# Editing an antibody Fv against a bacterial GYD domain protein

The target was a bacterial GYD domain protein.

Target sequence: MSKYLFKSRLAPEGLKGLLSEGATARREAVERMVEGLGGRVESMYWAFGDDDVYVTAELPGNTSAAAMGMVVSSVGGVRTSTVVLLSADEIDEAARQKVQYRAPGA

Starting Fv, numbered sequentially along each chain: VH: QVQLVQSGAEVKKPGASVKVSCKGSGYTFTEFAMHWVRQAPGQRLEWIGEIIPNIDKIRYNQKFKGRVTLTVDISASTAYMELSSLRSEDTAVYYCARNMLGVFGAAIWGQGTLVTVSS VL: DVVMTQSPLSLPVTPGEPASISCRSSQSFSDKLEGLFINWYLQKPGQSPQLLIYGASNRASGVPDRFSGSGSGTDFTLKISRVEAEDVGVYYCMQALHVPNTFGQGTKVEIK

Here is the predicted structure of the unmutated complex.
Amino acid sequence: MSKYLFKSRLAPEGLKGLLSEGATARREAVERMVEGLGGRVESMYWAFGDDDVYVTAELPGNTSAAAMGMVVSSVGGVRTSTVVLLSADEIDEAARQKVQYRAPGA
Amino acid sequence: QVQLVQSGAEVKKPGASVKVSCKGSGYTFTEFAMHWVRQAPGQRLEWIGEIIPNIDKIRYNQKFKGRVTLTVDISASTAYMELSSLRSEDTAVYYCARNMLGVFGAAIWGQGTLVTVSS
Amino acid sequence: DVVMTQSPLSLPVTPGEPASISCRSSQSFSDKLEGLFINWYLQKPGQSPQLLIYGASNRASGVPDRFSGSGSGTDFTLKISRVEAEDVGVYYCMQALHVPNTFGQGTKVEIK
């Protein structure tokens, strides 16, 4: 299981839907979608700045995360971007990788 | 090819239990929810529950809670539905069904398993 | 439980003619996102159900253009623009959002 952050921006139609059905119903729908892809919602919050909705979820991998983003984007009124999230242990493992690089002019 | 192949028909007496298997092939078994649905003769389709192997999460239709158990054997790519304390009203065709990407709920269905409960 | 109510329950049709099946839910699916959880199935005689329409309006792979779905809120419709003999069977609407997932009563389509 890998962890992902989905950031979504609601168009006016999406915002009207949220006001009409409520945030609790929207969270339920997102949970059902993520579970249908073999994953689990970790957190979901609404924010009214550059993006309107932030969802963190565990999913089997990149294909599942892409499917989530594509399905949500396909209904219109929502634009979604996906960020792969790494744990501290994964970052420590990356730091132990031996990558050789020489800066230009060195 | 994605396929769901179910175990064969069963004849049971009232009060017994039945365990129906559903073997999935052609996909990564743990990445999709497995649903169970039944259809009594002349009746509508009735959702029994779902199991999500990756997170070991199970949801039951409350009508069956206490009598139905959903399990999986990940190494065998097989889901199981066990129904206990059988009654004549439990006579039905039992289906397993998987969702698919972009489709929520049952999308790909097994062939069905007839369970007959008769005294 | 969310009740899905189909109309009509029996639909005799003449080949080549259009057909329309209505499905009404006891709870609203008025958000486009919630509409992703409305599916339609065909169960041909002696067969397992097969997916026709998902997300209220999307045709499943291999489903002919003559099938279309629409609707929002509490009202959903399946249309067959020109019924063919192979379209006989029982059609079910279904919602996959709420637990338990629920099916309509079924609409039996037959050639008259």

Nothing here was measured at the bench: all structures and outcomes are computed predictions.

## The CDR loops facing the target helices

The first mutant combined VH A33R/G102M with VL L36M and ranked far worse than the starting design. In the start, VL Leu36 (CDR-L1) lay against target Val71 and Val75, VH Gly102 (CDR-H3) only grazed target Val71, and VH Ala33 (CDR-H1) had no consistent partner. The mutant could not be placed reliably on the target, so there were no new contacts to inspect and no way to single out one edit.

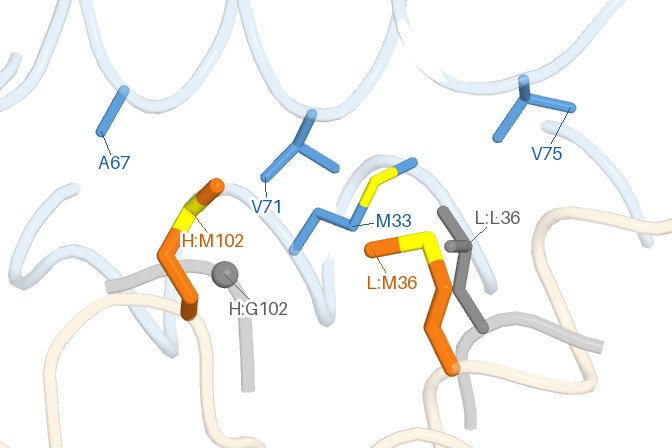
VL L36M and VH G102M near target Met33, Ala67, Val71 and Val75, with old side chains in gray, new ones in orange and target residues in blue. Throughout, dashed lines are the polar contacts of just the one model drawn; only those that persist from model to model count as bonds in the text.

VL F37E, also made on the starting design, was predicted to be severely damaging. The CDR-L1 phenylalanine had covered Ala29, Arg32 and Met33 on a target helix, and the glutamate version gave no dependable complex. A glutamate can pair with arginine, but it would be a poor cover for alanine and methionine, so the likely cost was replacing a broad nonpolar face with a charge.

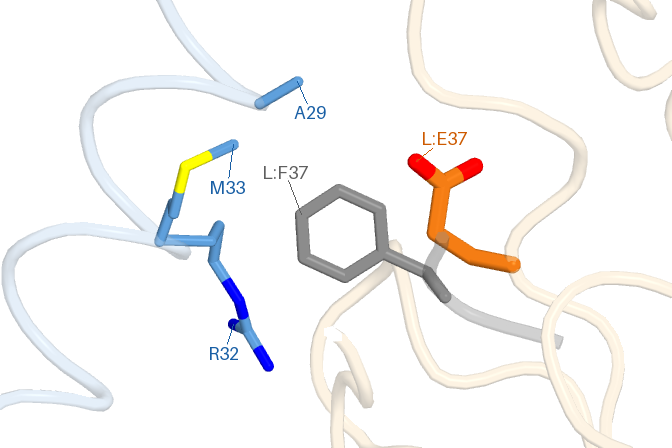
VL F37E beside target Ala29, Arg32 and Met33.

With VH N54F and VL L33Q together, the modelled interaction got much weaker. VH Asn54 (CDR-H2) had hydrogen-bonded to the backbone of target Gly38, while VL Leu33 (CDR-L1) had rested on target Arg26 and Met33. The mutant's binding geometry was uncertain. Phenylalanine cannot make that hydrogen bond and glutamine is far more polar than leucine, so either edit could have been responsible.

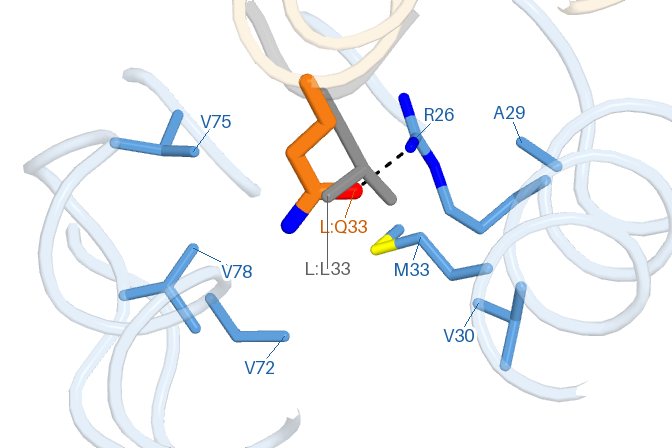
VL L33Q among target Arg26, Ala29, Met33, Val72 and Val75.

VL S30M/L36W/L97V was far inferior to the start by the score. In CDR-L1, VL Ser30 had hydrogen-bonded to target Glu21, and VL Leu36 had covered target Val71 and Val75. In CDR-L3, VL Leu97 had leaned on target Ala29 and Arg32, with its backbone bonding to the arginine. No trustworthy arrangement emerged, leaving the lost serine hydroxyl, the bulky indole and the shorter valine all as possible causes.

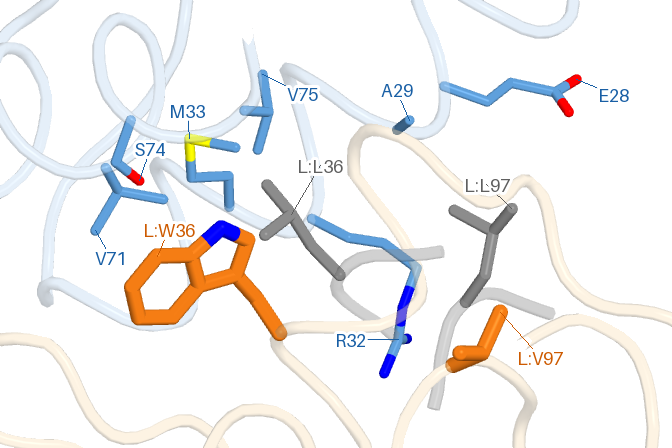
VL L36W/L97V with target Ala29, Arg32, Met33, Val71 and Val75.

VL D31S/L36P was predicted to bind much more weakly than the start. These CDR-L1 edits removed both the salt bridge from VL Asp31 to target Arg26 and the leucine over target Val71 and Val75. Proline also restricts the backbone and might have reshaped the loop, though the predicted complex was too uncertain to show this.

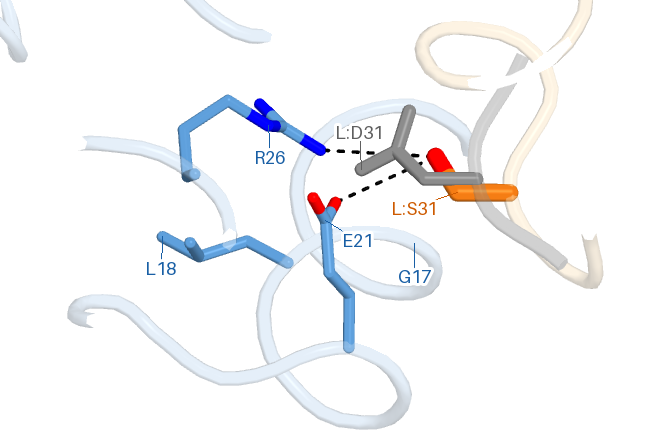
VL D31S near target Gly17, Leu18, Glu21 and Arg26.

Combining VH F104I with VL L33M/N101K gave a mutant that ranked far worse. VH Phe104 (CDR-H3) had spanned target Met33 and Val71, VL Leu33 had touched target Arg26 and Met33, and VL Asn101 (CDR-L3) had just reached target Arg32. The new contacts could not be assigned. Poorer packing around target Met33 was one plausible cause, and a lysine brought near target Arg32 was another.

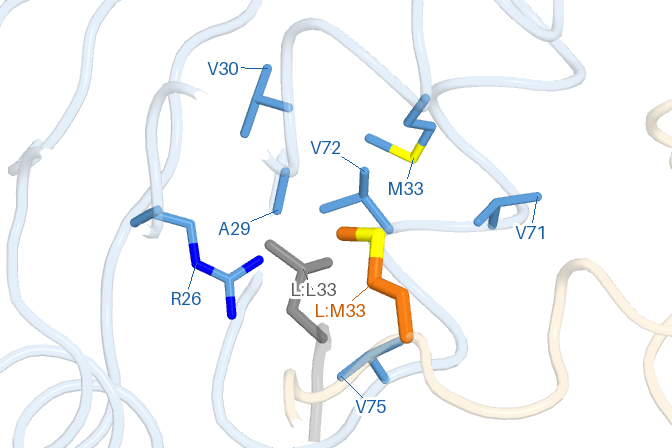
VL L33M among target Arg26, Val30, Met33, Val72 and Val75.

VH L101F with VL N101F was predicted to be damaging. VH Leu101 (CDR-H3) had sat against target Leu37 and Ala67, whereas VL Asn101 had made only marginal contact with target Arg32. Either ring may have been too large for its site, but there was no reliable structure in which to check. The starting design remained the running best.

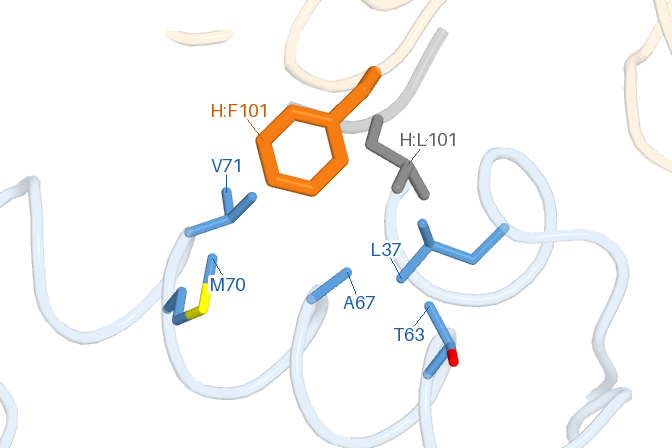
VH L101F beside target Leu37, Thr63, Ala67, Met70 and Val71.

## CDR-L1 near target Glu21 and Arg26, and the VH loops

VL K32L ranked better than the start and became the running best. The CDR-L1 lysine had contacted target Val75; the leucine kept that contact and also lay against target Arg26. Removing a positive charge near this arginine was a plausible source of the gain.

Contacts shifted elsewhere too. VL Asp31 added packing against target Arg26, VH Phe104 reached target Leu37, and VH Ala33 formed a main-chain hydrogen bond with the backbone of target Gly36. VH Asn54 lost its bond to target Gly38.

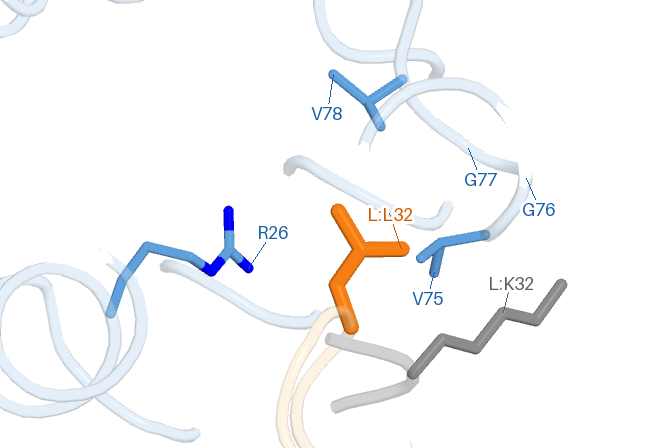
VL K32L with target Arg26, Val75, Gly76 and Val78.

On that background, VH I52V/G102M with VL D31G was predicted to bind more tightly, and all three edits were carried forward. Where glycine had hardly reached the target, VH Met102 lay across target Ala67, Met70 and Val71, a nonpolar helix face well suited to a flexible hydrophobic side chain. VH Val52 (CDR-H2) kept the isoleucine's contacts with target Glu35 and Gly38. VL Gly31 gave up the aspartate's packing and its salt bridge to target Arg26, but the backbone of VL Leu32 gained a hydrogen bond to target Glu21, and VH Leu101 picked up target Thr63.

No edit could be credited alone. VH G102M had also been part of the first mutant, which shows how little a combined result can say about one component.

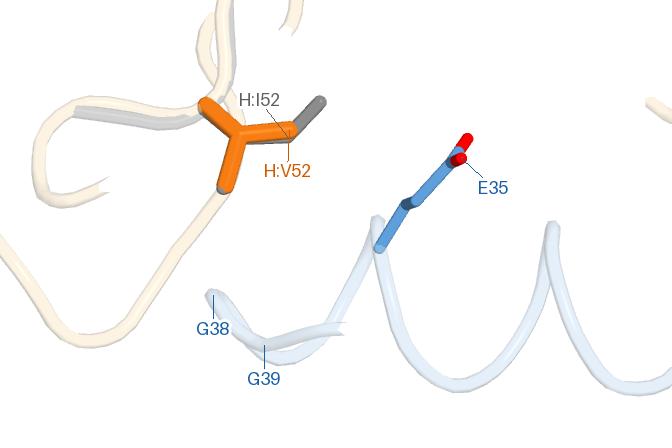
VH I52V beside target Glu35, Gly38 and Gly39.

VL E34H was predicted to be tolerated, with no clear gain, and the running best stayed as it was. The CDR-L1 glutamate had been close to the like-charged target Glu21, whereas histidine touched that residue and hydrogen-bonded to it. The local chemistry looked more favorable, so the contacts did not explain the flat result.

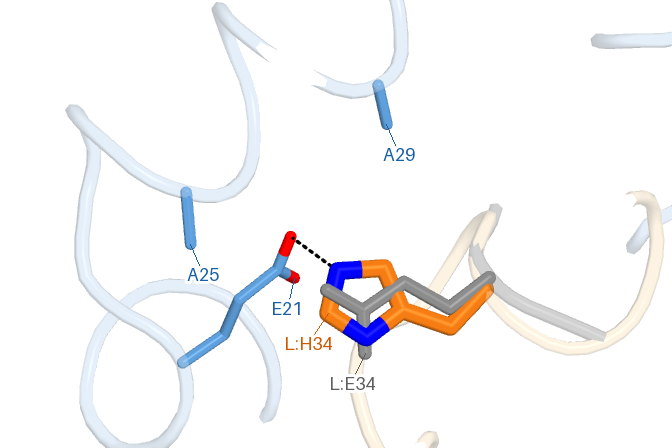
VL E34H near target Glu21, Ala25 and Ala29.

For VH I55L/K57R with VL F37G, the modelled interaction became far weaker than that of the running best. In CDR-H2, VH Ile55 had contacted target Arg40 and VH Lys57 had lain along target Glu35. Both VH edits were conservative, while glycine removed the entire VL ring from target Ala29, Arg32 and Met33. The mutant had no well-defined placement. Given the VL F37E result, the missing ring was the leading suspect, although the VH edits could have contributed.

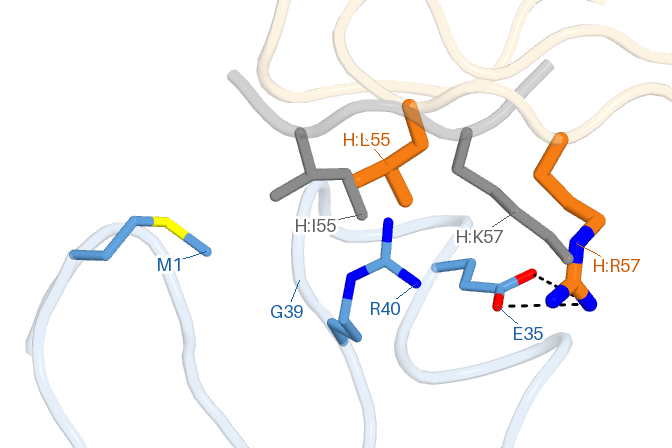
VH I55L/K57R with target Met1, Glu35, Gly39 and Arg40.

VL G31N was inferior to the running best by the score and was not kept. Glycine had merely brushed target Glu21, and asparagine made hydrogen bonds to both target Glu21 and Arg26. Its neighbor VL Leu32, however, lost its backbone bond to target Glu21 and its packing against target Arg26 and Val78. The new bonds apparently did not make up for disturbing the adjacent residue.

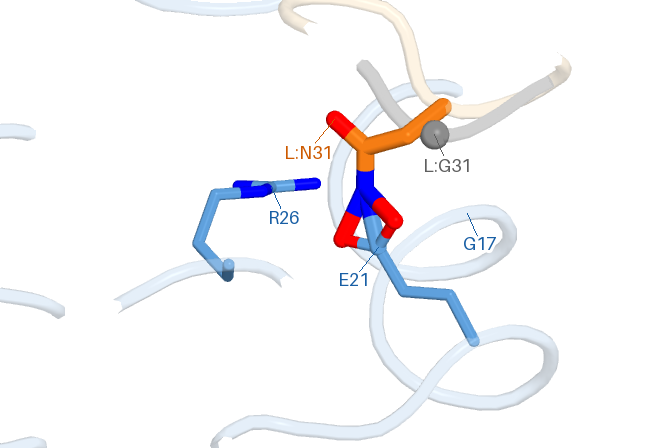
VL G31N beside target Gly17, Glu21 and Arg26.

## The nonpolar patch around target Met33 and Val71, and its rim

VH N54Q/L101I/F104H ranked about level with the running best and was not carried forward. VH Gln54 made fuller contact with target Met1 than asparagine had. In CDR-H3, VH Ile101 kept target Ala67 but lost Thr63, and VH His104 kept target Met33 but lost Leu37 and Val71.

Elsewhere, VH Ile55 gained target Met1 and VL Leu97 gained target Glu28, while VH Met102 came off target Ala67 and VL Leu36 came off target Val71. Gains at the rim may have offset thinner packing on the nonpolar patch.

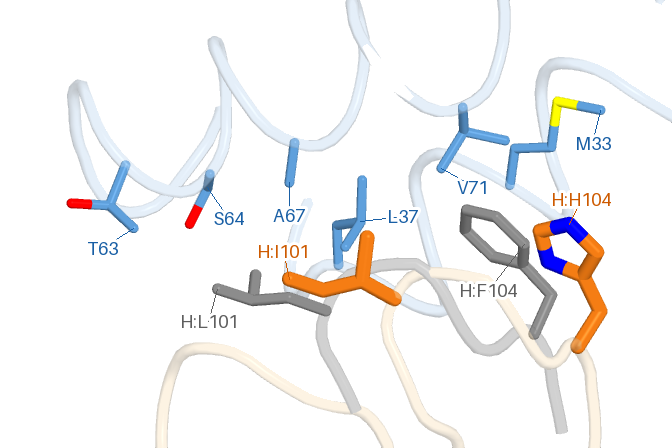
VH L101I/F104H with target Met33, Leu37, Thr63, Ala67 and Val71.

VH E31D left the modelled interaction essentially unchanged, so the glutamate stayed. Both CDR-H1 side chains rested against target Pro60, suggesting that this contact did not depend on the extra methylene. VL Leu33 also gained a contact with target Val72, without evident benefit.

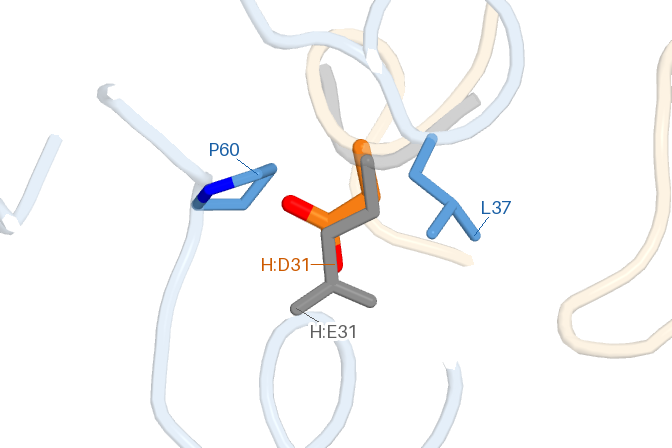
VH E31D near target Leu37 and Pro60.

VL L32D was predicted to bind about as tightly as the running best, which kept its leucine. That leucine had contacted target Arg26, Val75 and Val78. Aspartate traded this packing for a salt bridge to target Arg26 and preserved the backbone hydrogen bond to target Glu21, although it brought a like charge near that glutamate. VL Leu33 also lost touch with target Met33. Since leucine had outranked lysine and aspartate matched leucine, avoiding a positive charge here seemed more important than being hydrophobic.

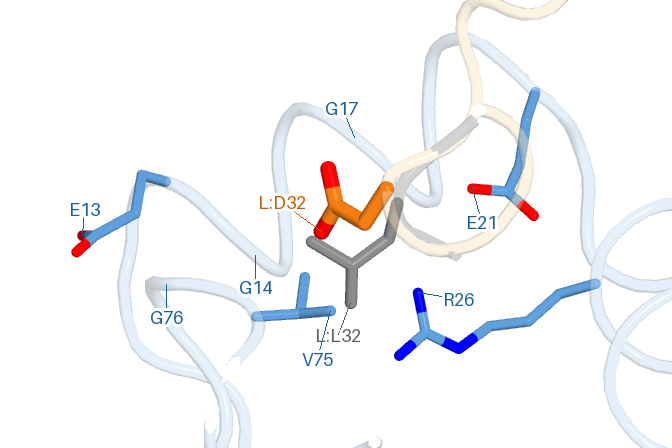
VL L32D with target Gly17, Glu21, Arg26 and Val75.

VH M100G with VL L36F was predicted to be advantageous and became the running best. VH Met100 (CDR-H3) had lacked a stable target contact, and glycine only skimmed target Leu37. VL Phe36 covered target Met33, Val71 and Val75, the same residues as the leucine it replaced. The ring may have filled this nonpolar surface more completely, or glycine may have helped CDR-H3 settle, but the edits were not tried separately. The earlier methionine, tryptophan and proline at VL position 36 had also come with other edits, so no simple size rule followed.

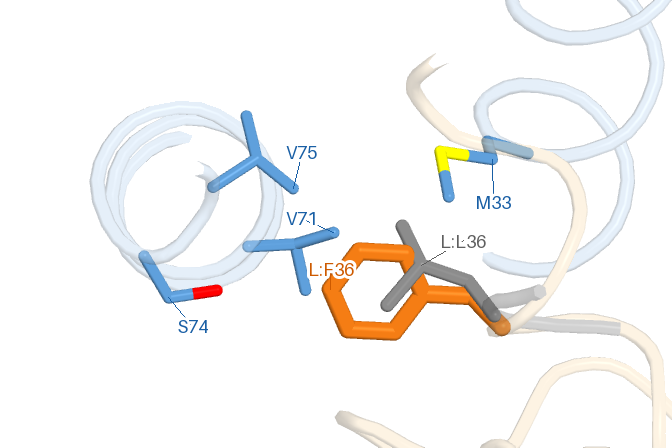
VL L36F beside target Met33, Val71, Ser74 and Val75.

## The whole interface

The best design overall carried VH I52V/M100G/G102M and VL D31G/K32L/L36F. It ranked far better than the start, and its interface was predicted with confidence.

Final sequence: VH: QVQLVQSGAEVKKPGASVKVSCKGSGYTFTEFAMHWVRQAPGQRLEWIGEIVPNIDKIRYNQKFKGRVTLTVDISASTAYMELSSLRSEDTAVYYCARNGLMVFGAAIWGQGTLVTVSS VL: DVVMTQSPLSLPVTPGEPASISCRSSQSFSGLLEGFFINWYLQKPGQSPQLLIYGASNRASGVPDRFSGSGSGTDFTLKISRVEAEDVGVYYCMQALHVPNTFGQGTKVEIK

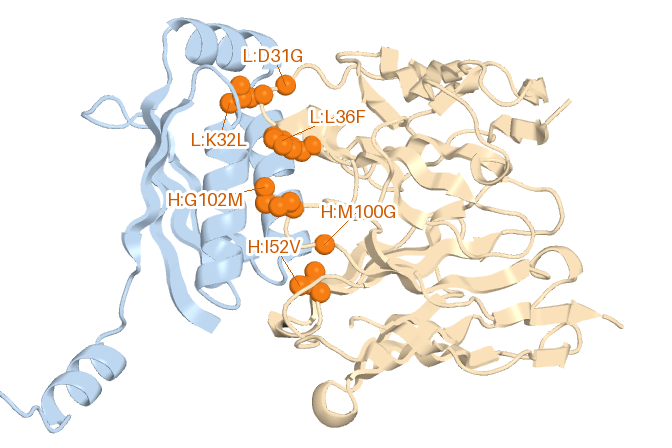
The whole final complex, with the target in pale blue, the binder in pale orange and side chains that differ from the start as orange spheres.

The predictions favored broad hydrophobic cover of the target's helices. From CDR-H3, VH Leu101, Met102 and Phe104 together covered target Met33, Leu37, Thr63, Ala67, Met70 and Val71. From CDR-L1, VL Leu33 and Phe36 covered target Met33, Val71, Val72 and Val75. VL Phe37, over target Ala29, Arg32 and Met33, had the clearest case for being preserved, since both mutants lacking it ranked far worse.

Polar contacts bordered this patch, though most were never edited alone. Target Arg32 paired with the acidic VH Glu50 and hydrogen-bonded to VL Asn101 and the backbones of VL Ala96 and Leu97. Target Glu35 paired with the basic VH Lys57 and Arg59, and the backbone of target Gly36 bonded to VH Ala33 and Asn99. Near target Glu21 and Arg26, the predictions preferred glycine to asparagine at VL position 31, followed by leucine or aspartate at VL position 32. They allowed either acid at VH position 31, and glutamate or histidine at VL position 34.

The predictions argued against losing the ring at VL position 37, placing lysine at VL position 32, and adding hydrogen bonds in CDR-L1 at the expense of a neighbor's fit.